A tyrosine on a β-strand, with a phenylalanine on a nearby strand, marked the site addressed on the AprI/Inh family metalloprotease inhibitor from Brevundimonas. Its partner was a 68-residue minibinder of two helices joined by a loop. Every structure described here, and every effect on binding, was predicted by computation rather than measured.

Target sequence: MSNVPSSAAQDPGPLGPDTVNGFWALQASDRPDQTGCRIALQKIGQDGVYGVYLEGCEGTILARATGWRVMDDAVALLDAGGEPILRFRRAGPDLLEANTGGVTYRLEPAAMM

Starting binder: NNHLPLPVYDEMFRELERTLEILEELAKKNPDDEKIRAAVYETMNATSRIFFEIIREMEEVRAELAAQ

In silico complex, binder last:
């Protein structure tokens, strides 16, 4: 089998409820108004749309999130109408990133804070 | 600073996770049952709330120790 690179050791698998569920903290470069927000990406849902739970997210870009789903290679956070608010792509084993409007938003494990 | 001990919160979290697993299986067997679906949603939210309470309690303890 190929060993060029050691992707099997760094590959958490395809994006889905089993690979991204968990408790995350929002970080944003140069945007202190976006800190302190935590979001649970829940592994249970209906028709491919999974639940979220927000804490401390009032006034942040995540404030309107009511669910999430996989869209292409991204975790799309959805508003109540099912429209994507923000799409996070995997940028590392425990790191999801979204870039919009010149801002880089990151989700990092909440327990590592 | 008179919160429940962290082991009590941890036990509550684990009990909620077990309940959620049972409800998830029931929801798979009864996909159109709105009462089961509501129970799943409520339990997921309670589980998430308790986890964030654990995080908040840990942060408060660290802040109190740093202030002493």
């Amino acid at each position: 089998m190929s060993n060029v690179p050691s992707s099997a050791a760094q590959d958490p698998g395809p994006l889905g409820p089993d690979t991204v569920n968990g408790f995350w903290a929002l970080q944003a470069s140069d945007r202190p108004d976006q800190t302190g927000c935590r979001i649970a990406l829940q592994k249970i849902g209906q028709d491919g749309v999974y639940g979220v739970y927000l804490e401390g997210c009032e006034g942040t870009i995540l404030a309107r999130a009511t669910g999430w789903r996989v869209m292409d290679d991204a975790v799309a956070l959805l508003d109540a109408g099912g429209e994507p608010i923000l799409r996070f792509r995997r940028a590392g084993p425990d790191l999801l990133e979204a870039n919009t409007g010149g801002v880089t938003y990151r989700l990092e494990p909440a327990a590592m804070m | 600073n008179n919160h429940l001990p962290l082991p009590v919160y941890d036990e509550m979290f684990r009990e909620l996770e077990r309940t959620l697993e049972i409800l998830e299986e029931l929801a798979k067997k009864n996909p159109d049952d709105e009462k089961i679906r509501a129970a799943v949603y409520e339990t997921m939210n309670a589980t998430s709330r308790i986890f964030f309470e654990i995080i908040r309690e840990m942060e408060e303890v660290r802040a109190e120790l740093a202030a002493q």

The target's strands presented Tyr53 and Phe23 alongside Arg38, Ile39, Ala40 and Glu55, while a loop ran from Gln42 to Gln46. The binder lay across these features mainly through its second helix. Each round mutated the template, meaning the best design so far, and only a variant that scored above it took its place.

Round 1 made the mutation F52Y in the binder's second helix, where Phe52 lay against the target's Phe23, Arg38, Ile39, Ala40, Tyr53 and Glu55. The variant scored far below the template and could not be placed reliably on the target. The added hydroxyl may have lacked room or a hydrogen-bonding partner in so enclosed a position.

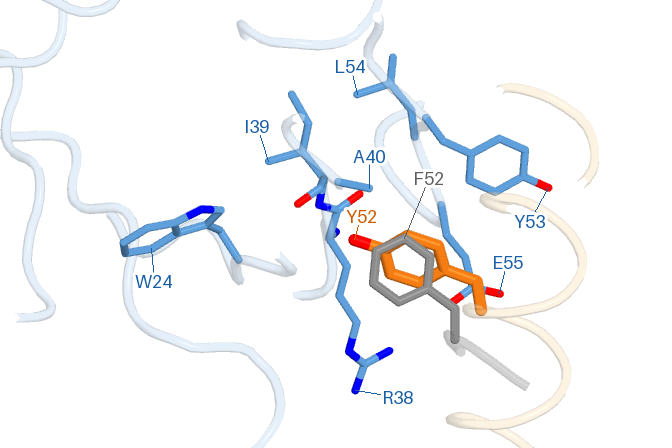
F52Y laid onto the earlier pose, with the old side chain gray, the new one orange and target residues, including Arg38, Ala40 and Tyr53, blue. In every panel, a dashed line is a polar contact in that particular model; the discussion ignores those that don't recur across predictions.

In round 2, R49K shortened a second-helix arginine that rested on the target's Tyr53. Predicted binding was improved, and the variant became the template. Lys49 kept the tyrosine contact, while the binder's Leu20 reached the target's Phe23 and its Glu24 met the target's Lys43, though near the like-charged Asp18. Lysine may have supplied the same positive charge in a form that let the helices settle more easily.

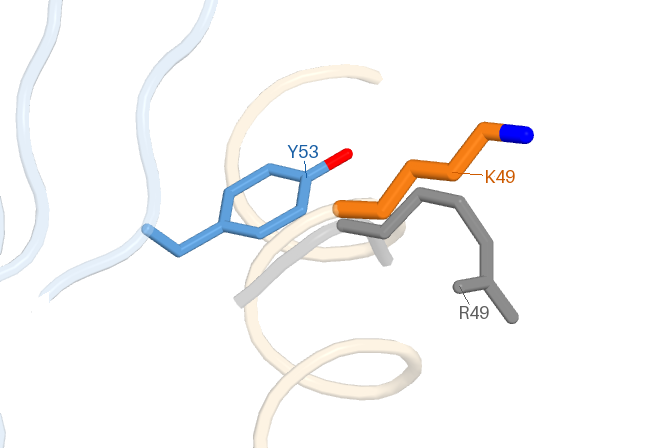
R49K beside the target's Tyr53.

Round 3 combined two second-helix mutations, M44L+N45I. Met44 had touched the target's Gln42 and Ile44, and Asn45 had hydrogen-bonded to Gln42 while leaning on Tyr53. The modelled interface deteriorated sharply. Leu44 and Ile45 preserved the packing, but the hydrogen bond was gone. Its loss was a plausible cause, although the two mutations were not separated.

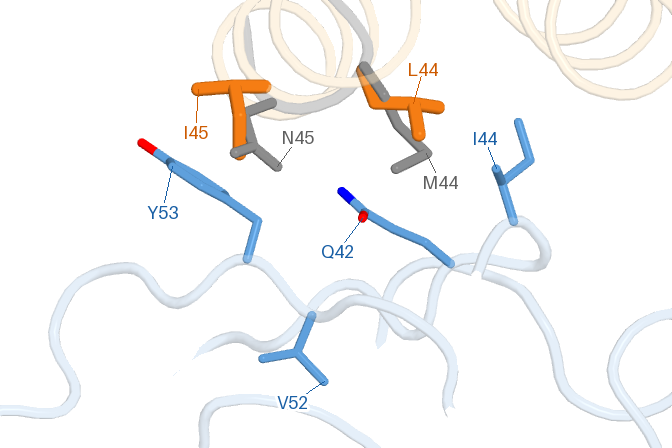
M44L+N45I with the target's Gln42, Ile44, Val52 and Tyr53.

Round 4 applied F52Y to the template carrying Lys49, in which Phe52 still sat among the target's strand residues. The result was a much poorer predicted binder, again with no dependable placement. The apparent intolerance of the hydroxyl thus held with either basic residue at binder position 49.

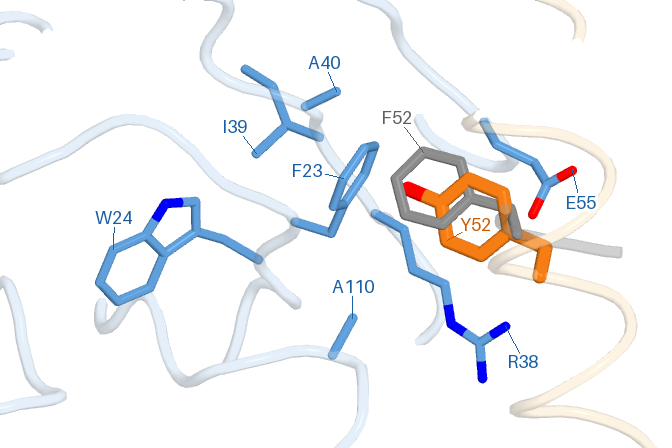
F52Y laid onto the earlier pose, among target residues including Phe23, Arg38, Ala40 and Glu55.

In round 5, M44A cut back the methionine that lay on the target's Gln42 and Ile44. Predicted binding was essentially unchanged, so Met44 stayed. Ala44 touched Ile44 and made a backbone hydrogen bond to Gln42, and the binder's Phe13 replaced Leu20 against the target's Phe23. The long side chain appeared dispensable.

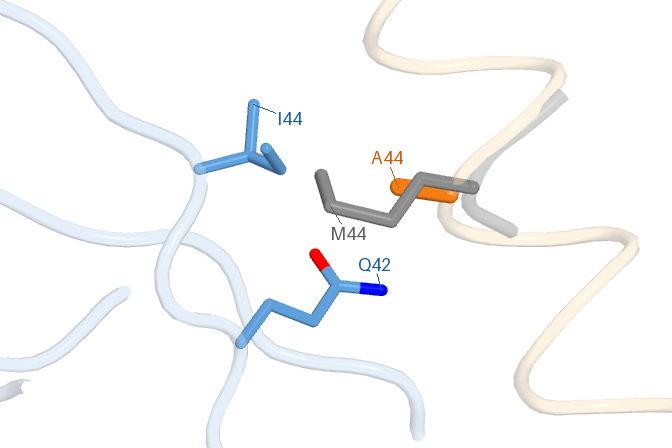
M44A beside the target's Gln42 and Ile44.

Round 6 introduced R37E+V40I early in the second helix, where Arg37 grazed the target's Gln46 and Val40 rested on its Ile44. The pair scored below the template. Glu37 found no lasting partner, Ile40 remained on Ile44, and the first-helix contacts gained in round 2 disappeared. Either the reversed charge or the extra bulk could have shifted the binder.

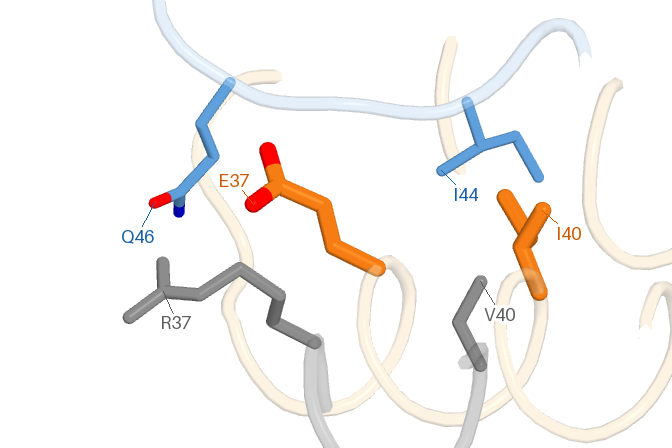
R37E+V40I with the target's Ile44 and Gln46.

With K49Y, round 7 put an aromatic ring where the binder's lysine met the target's Tyr53. Predicted binding was reduced. Tyr49 still lay against Tyr53, but the binder's Leu20 and Glu24 left the target's Phe23 and Lys43, respectively. Contact between two rings apparently did not make up for the loss of a flexible, positively charged chain.

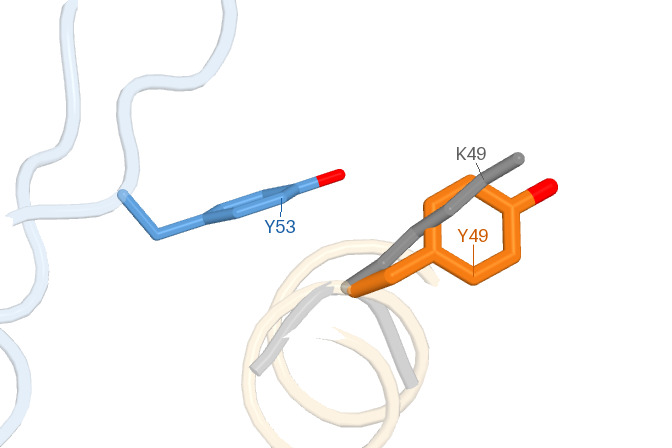
K49Y beside the target's Tyr53.

Round 8 made M44H, replacing the binder's methionine against the target's Gln42 and Ile44. This variant was a poorer predicted binder. His44 touched the same residues and the binder's Ile55 reached the target's Arg38, while the first-helix contacts from round 2 were lost. Alanine had shed those contacts without penalty, so an awkward fit of the rigid, polar ring was the likelier explanation.

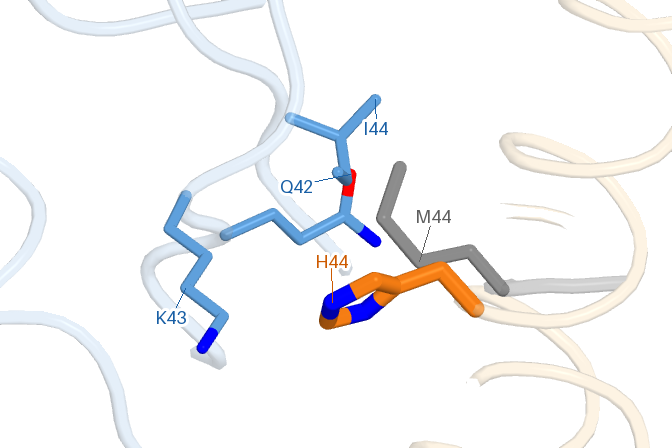
M44H with the target's Gln42, Lys43 and Ile44.

Both helices changed in round 9, with E24W+N45L. Glu24 had formed a salt bridge with the target's Lys43, touched Ile44 and lain near Asp18, while Asn45 had engaged the target's Gln42 and Tyr53. The variant scored far below the template, and no trustworthy pose emerged. Removing a salt bridge and a hydrogen bond together may have been too costly, but neither mutation could be blamed alone.

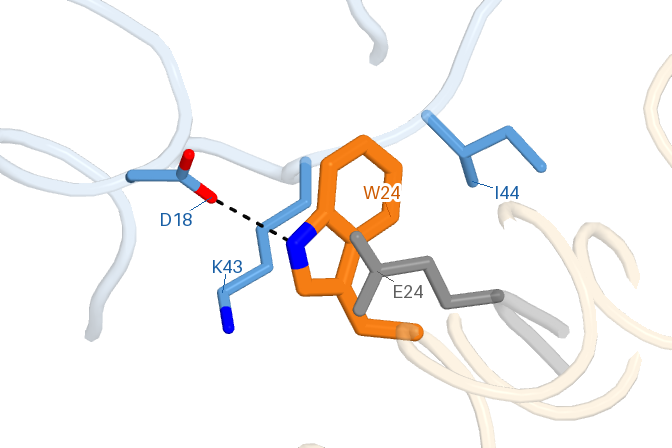
E24W with the target's Asp18, Lys43 and Ile44.

Round 10 tested M44Q+F52W, altering the methionine on the target's Gln42 and Ile44 and the phenylalanine on its strands. The variant scored about level with the template and was not carried forward. Gln44 hydrogen-bonded to the target's Gln42 and the backbone of Ile44. Trp52 kept the old ring's partners, reached the target's Ala110 and hydrogen-bonded to the backbone of Tyr53. A larger ring could therefore be accommodated, suggesting that tyrosine's difficulty lay in where its hydroxyl pointed. The new bonds brought no net gain, however, and one mutation may have offset the other.

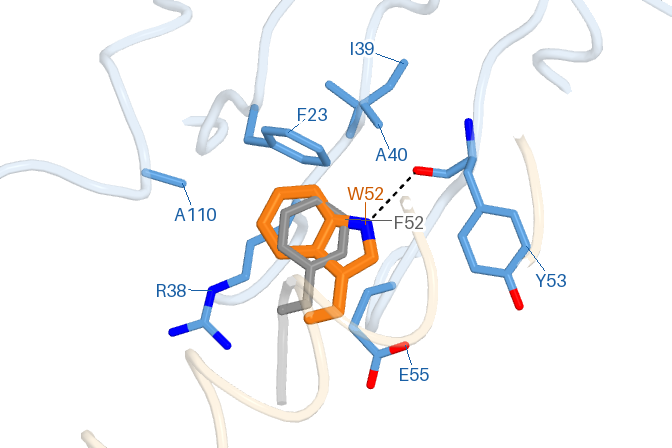
F52W among target residues including Phe23, Arg38, Tyr53 and Ala110.

In round 11, E59D shortened a glutamate late in the second helix that formed a salt bridge with the target's Arg38. Predicted binding stayed much the same, and the template kept Glu59. Aspartate made the same bridge, so the length of the acid seemed to matter little.

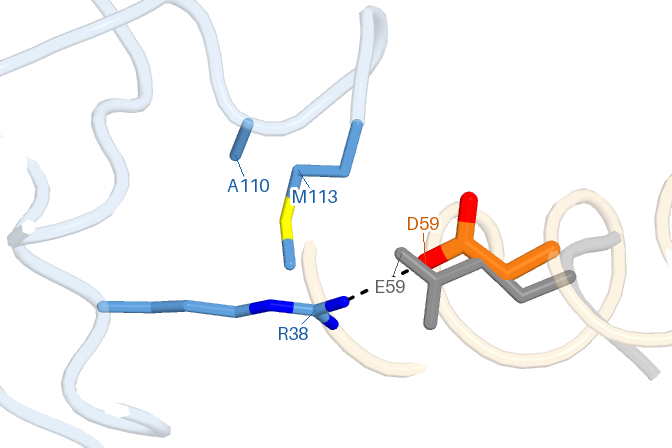
E59D with the target's Arg38, Ala110 and Met113.

Round 12 made R37M, at the binder arginine that only brushed the target's Gln46. The modelled interface improved, and Met37 entered the template. The methionine made just a glancing contact with the target's Ile44, which the binder's Glu24 no longer touched. These contacts did little to explain the gain, though an uncharged side chain may have suited the neighbourhood of Ile44 and Lys43 on the target.

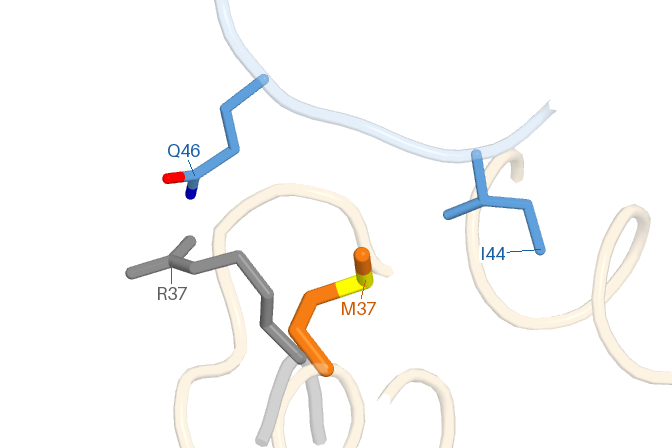
R37M near the target's Ile44 and Gln46.

Round 13 applied M44A to this template, whose Met44 still lay on the target's Gln42 and Ile44. The variant was a better predicted binder and was adopted. Ala44 itself scarcely reached either residue, but the binder's Leu23 now met Ile44, and its Met37 and the backbone of Pro31 engaged the target's Gln46. The small side chain probably let the target loop settle against other parts of the binder. A mutation that had been neutral alongside Arg37 was thus favorable alongside Met37.

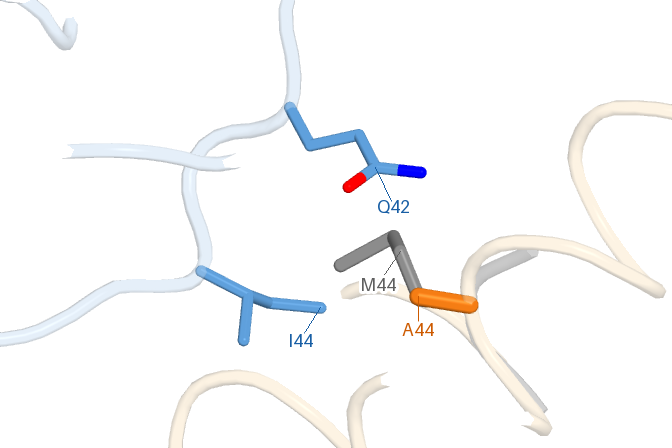
M44A with the target's Gln42 and Ile44.

In round 14, F51M replaced a second-helix ring that rested on the target's Phe23. The variant scored above the template and succeeded it. Met51 stayed on Phe23, joined by the binder's Phe13 and Ile55 as Leu20 withdrew, and the binder's Glu24 moved away from the target's Asp18. A flexible chain may have let several nonpolar groups share the target's ring.

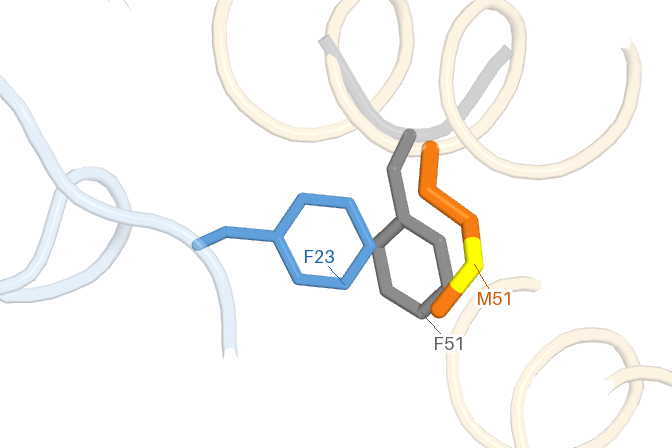
F51M beside the target's Phe23.

Round 15 reversed a charge in the first helix with D10K, at an aspartate that had no persistent contact with the target. Predicted binding was greatly reduced. Lys10 had no steady partner either, yet contacts shifted elsewhere, with the binder's Phe13, Leu23 and Glu24 leaving the target's Phe23, Ile44 and Lys43, respectively. No direct contact explained this, and an effect on overall charge or on the binder's own fold was possible.

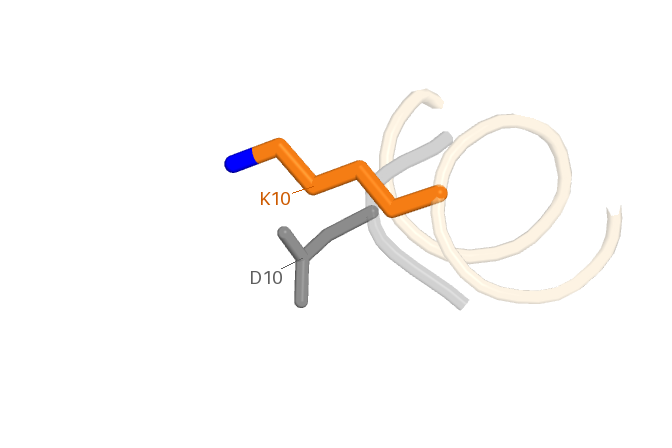
D10K with the old binder laid onto the new pose and no target residue near enough to draw.

Round 16 made K49M, exchanging the binder's lysine on the target's Tyr53 for an uncharged chain of similar length. The modelled interface deteriorated markedly. Met49 still touched Tyr53, but the same first-helix contacts were lost as in round 15. Taken with K49Y, this suggested that the positive charge mattered, perhaps through attraction to the aromatic face or to the target's nearby Glu55.

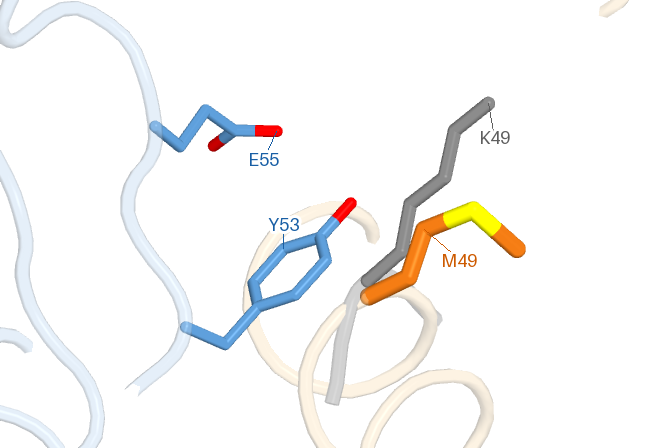
K49M with the target's Tyr53 and Glu55.

In round 17, P31H altered the binder's loop, where the proline's backbone hydrogen-bonded to the target's Gln46. Predicted binding was about unchanged, and proline remained. His31 leaned on Gln46 without that bond, apparently trading one modest interaction for another.

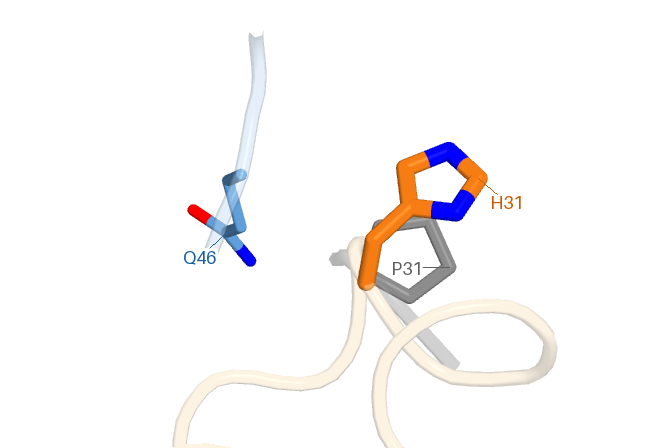
P31H beside the target's Gln46.

Round 18 joined two distant mutations, D32G+E59L. Asp32, in the binder's loop, had no stable target partner, and Glu59 by now only skimmed the target's Ala110. Predicted binding was improved, and both passed into the template. The backbones of Gly32 and its neighbour Asn30 hydrogen-bonded to the target's Gln46, while Leu59 lightly touched the target's Ala110, Ala111 and Met113. Glycine may have freed the loop to turn toward Gln46, and leucine may have suited its nonpolar surroundings, but their contributions could not be separated.

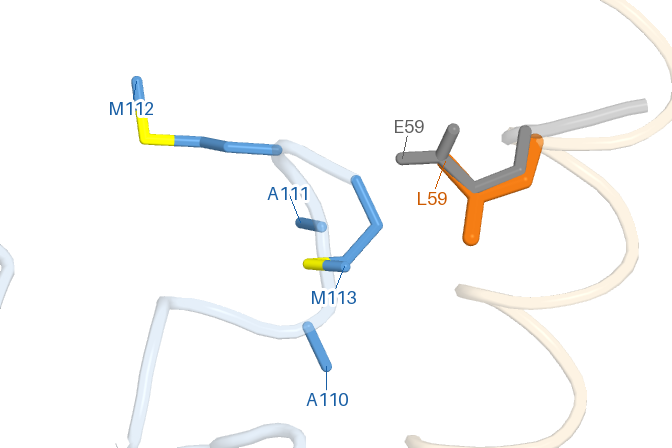
E59L with the target's Ala110, Ala111, Met112 and Met113.

Round 19 made P31S at the binder's loop proline, now only marginally in contact with the target's Gln46. The variant scored about the same as the template, which was retained. The binder's Ser31 and Tyr41 both hydrogen-bonded to Gln46, but the bond from Asn30 was lost. The glutamine seemed to have changed partners without net benefit.

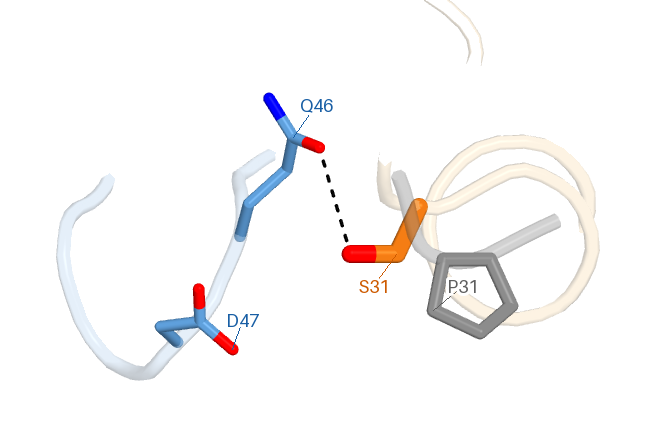
P31S with the target's Gln46 and Asp47.

The best design overall was the template from round 18, carrying D32G+R37M+M44A+R49K+F51M+E59L. It scored far above the starting binder, and its interface was predicted with confidence.

Final sequence: NNHLPLPVYDEMFRELERTLEILEELAKKNPGDEKIMAAVYETANATSKIMFEIIREMLEVRAELAAQ

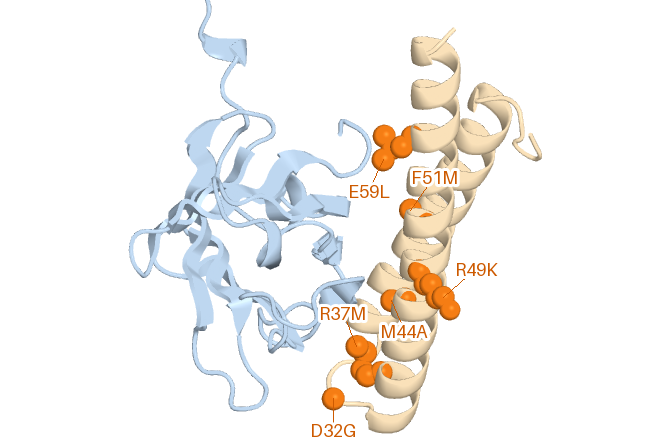
The whole final complex, with the target pale blue, the binder pale orange and the side chains that differ from the start as orange spheres.

The predictions favored a binder whose second helix set Phe52 among the target's strand residues and a lysine at position 49 against the target's Tyr53. Around the target's Phe23 they favored a nonpolar cluster, with flexible Met51 accompanied by the binder's Phe13, Leu20 and Ile55. Polar contacts bordered this core in the best model: the binder's Asn45 and Ser48 hydrogen-bonded to the target's Gln42, and its Glu24 and Arg56 formed salt bridges with the target's Lys43 and Glu55, respectively. Facing the target's loop, the preferred combination was methionine at binder position 37 with a small alanine at 44. Glycine at 32, whose backbone met the target's Gln46, was favored jointly with leucine at 59.

The predictions disfavored tyrosine at binder position 52, the uncharged residues tried at 49, histidine at 44 and lysine at 10, even though that position lay outside the interface. They also went against R37E+V40I and both pairs that made Asn45 hydrophobic. Extra hydrogen bonds from positions 31, 44 or 52 were not enough to make a better predicted binder.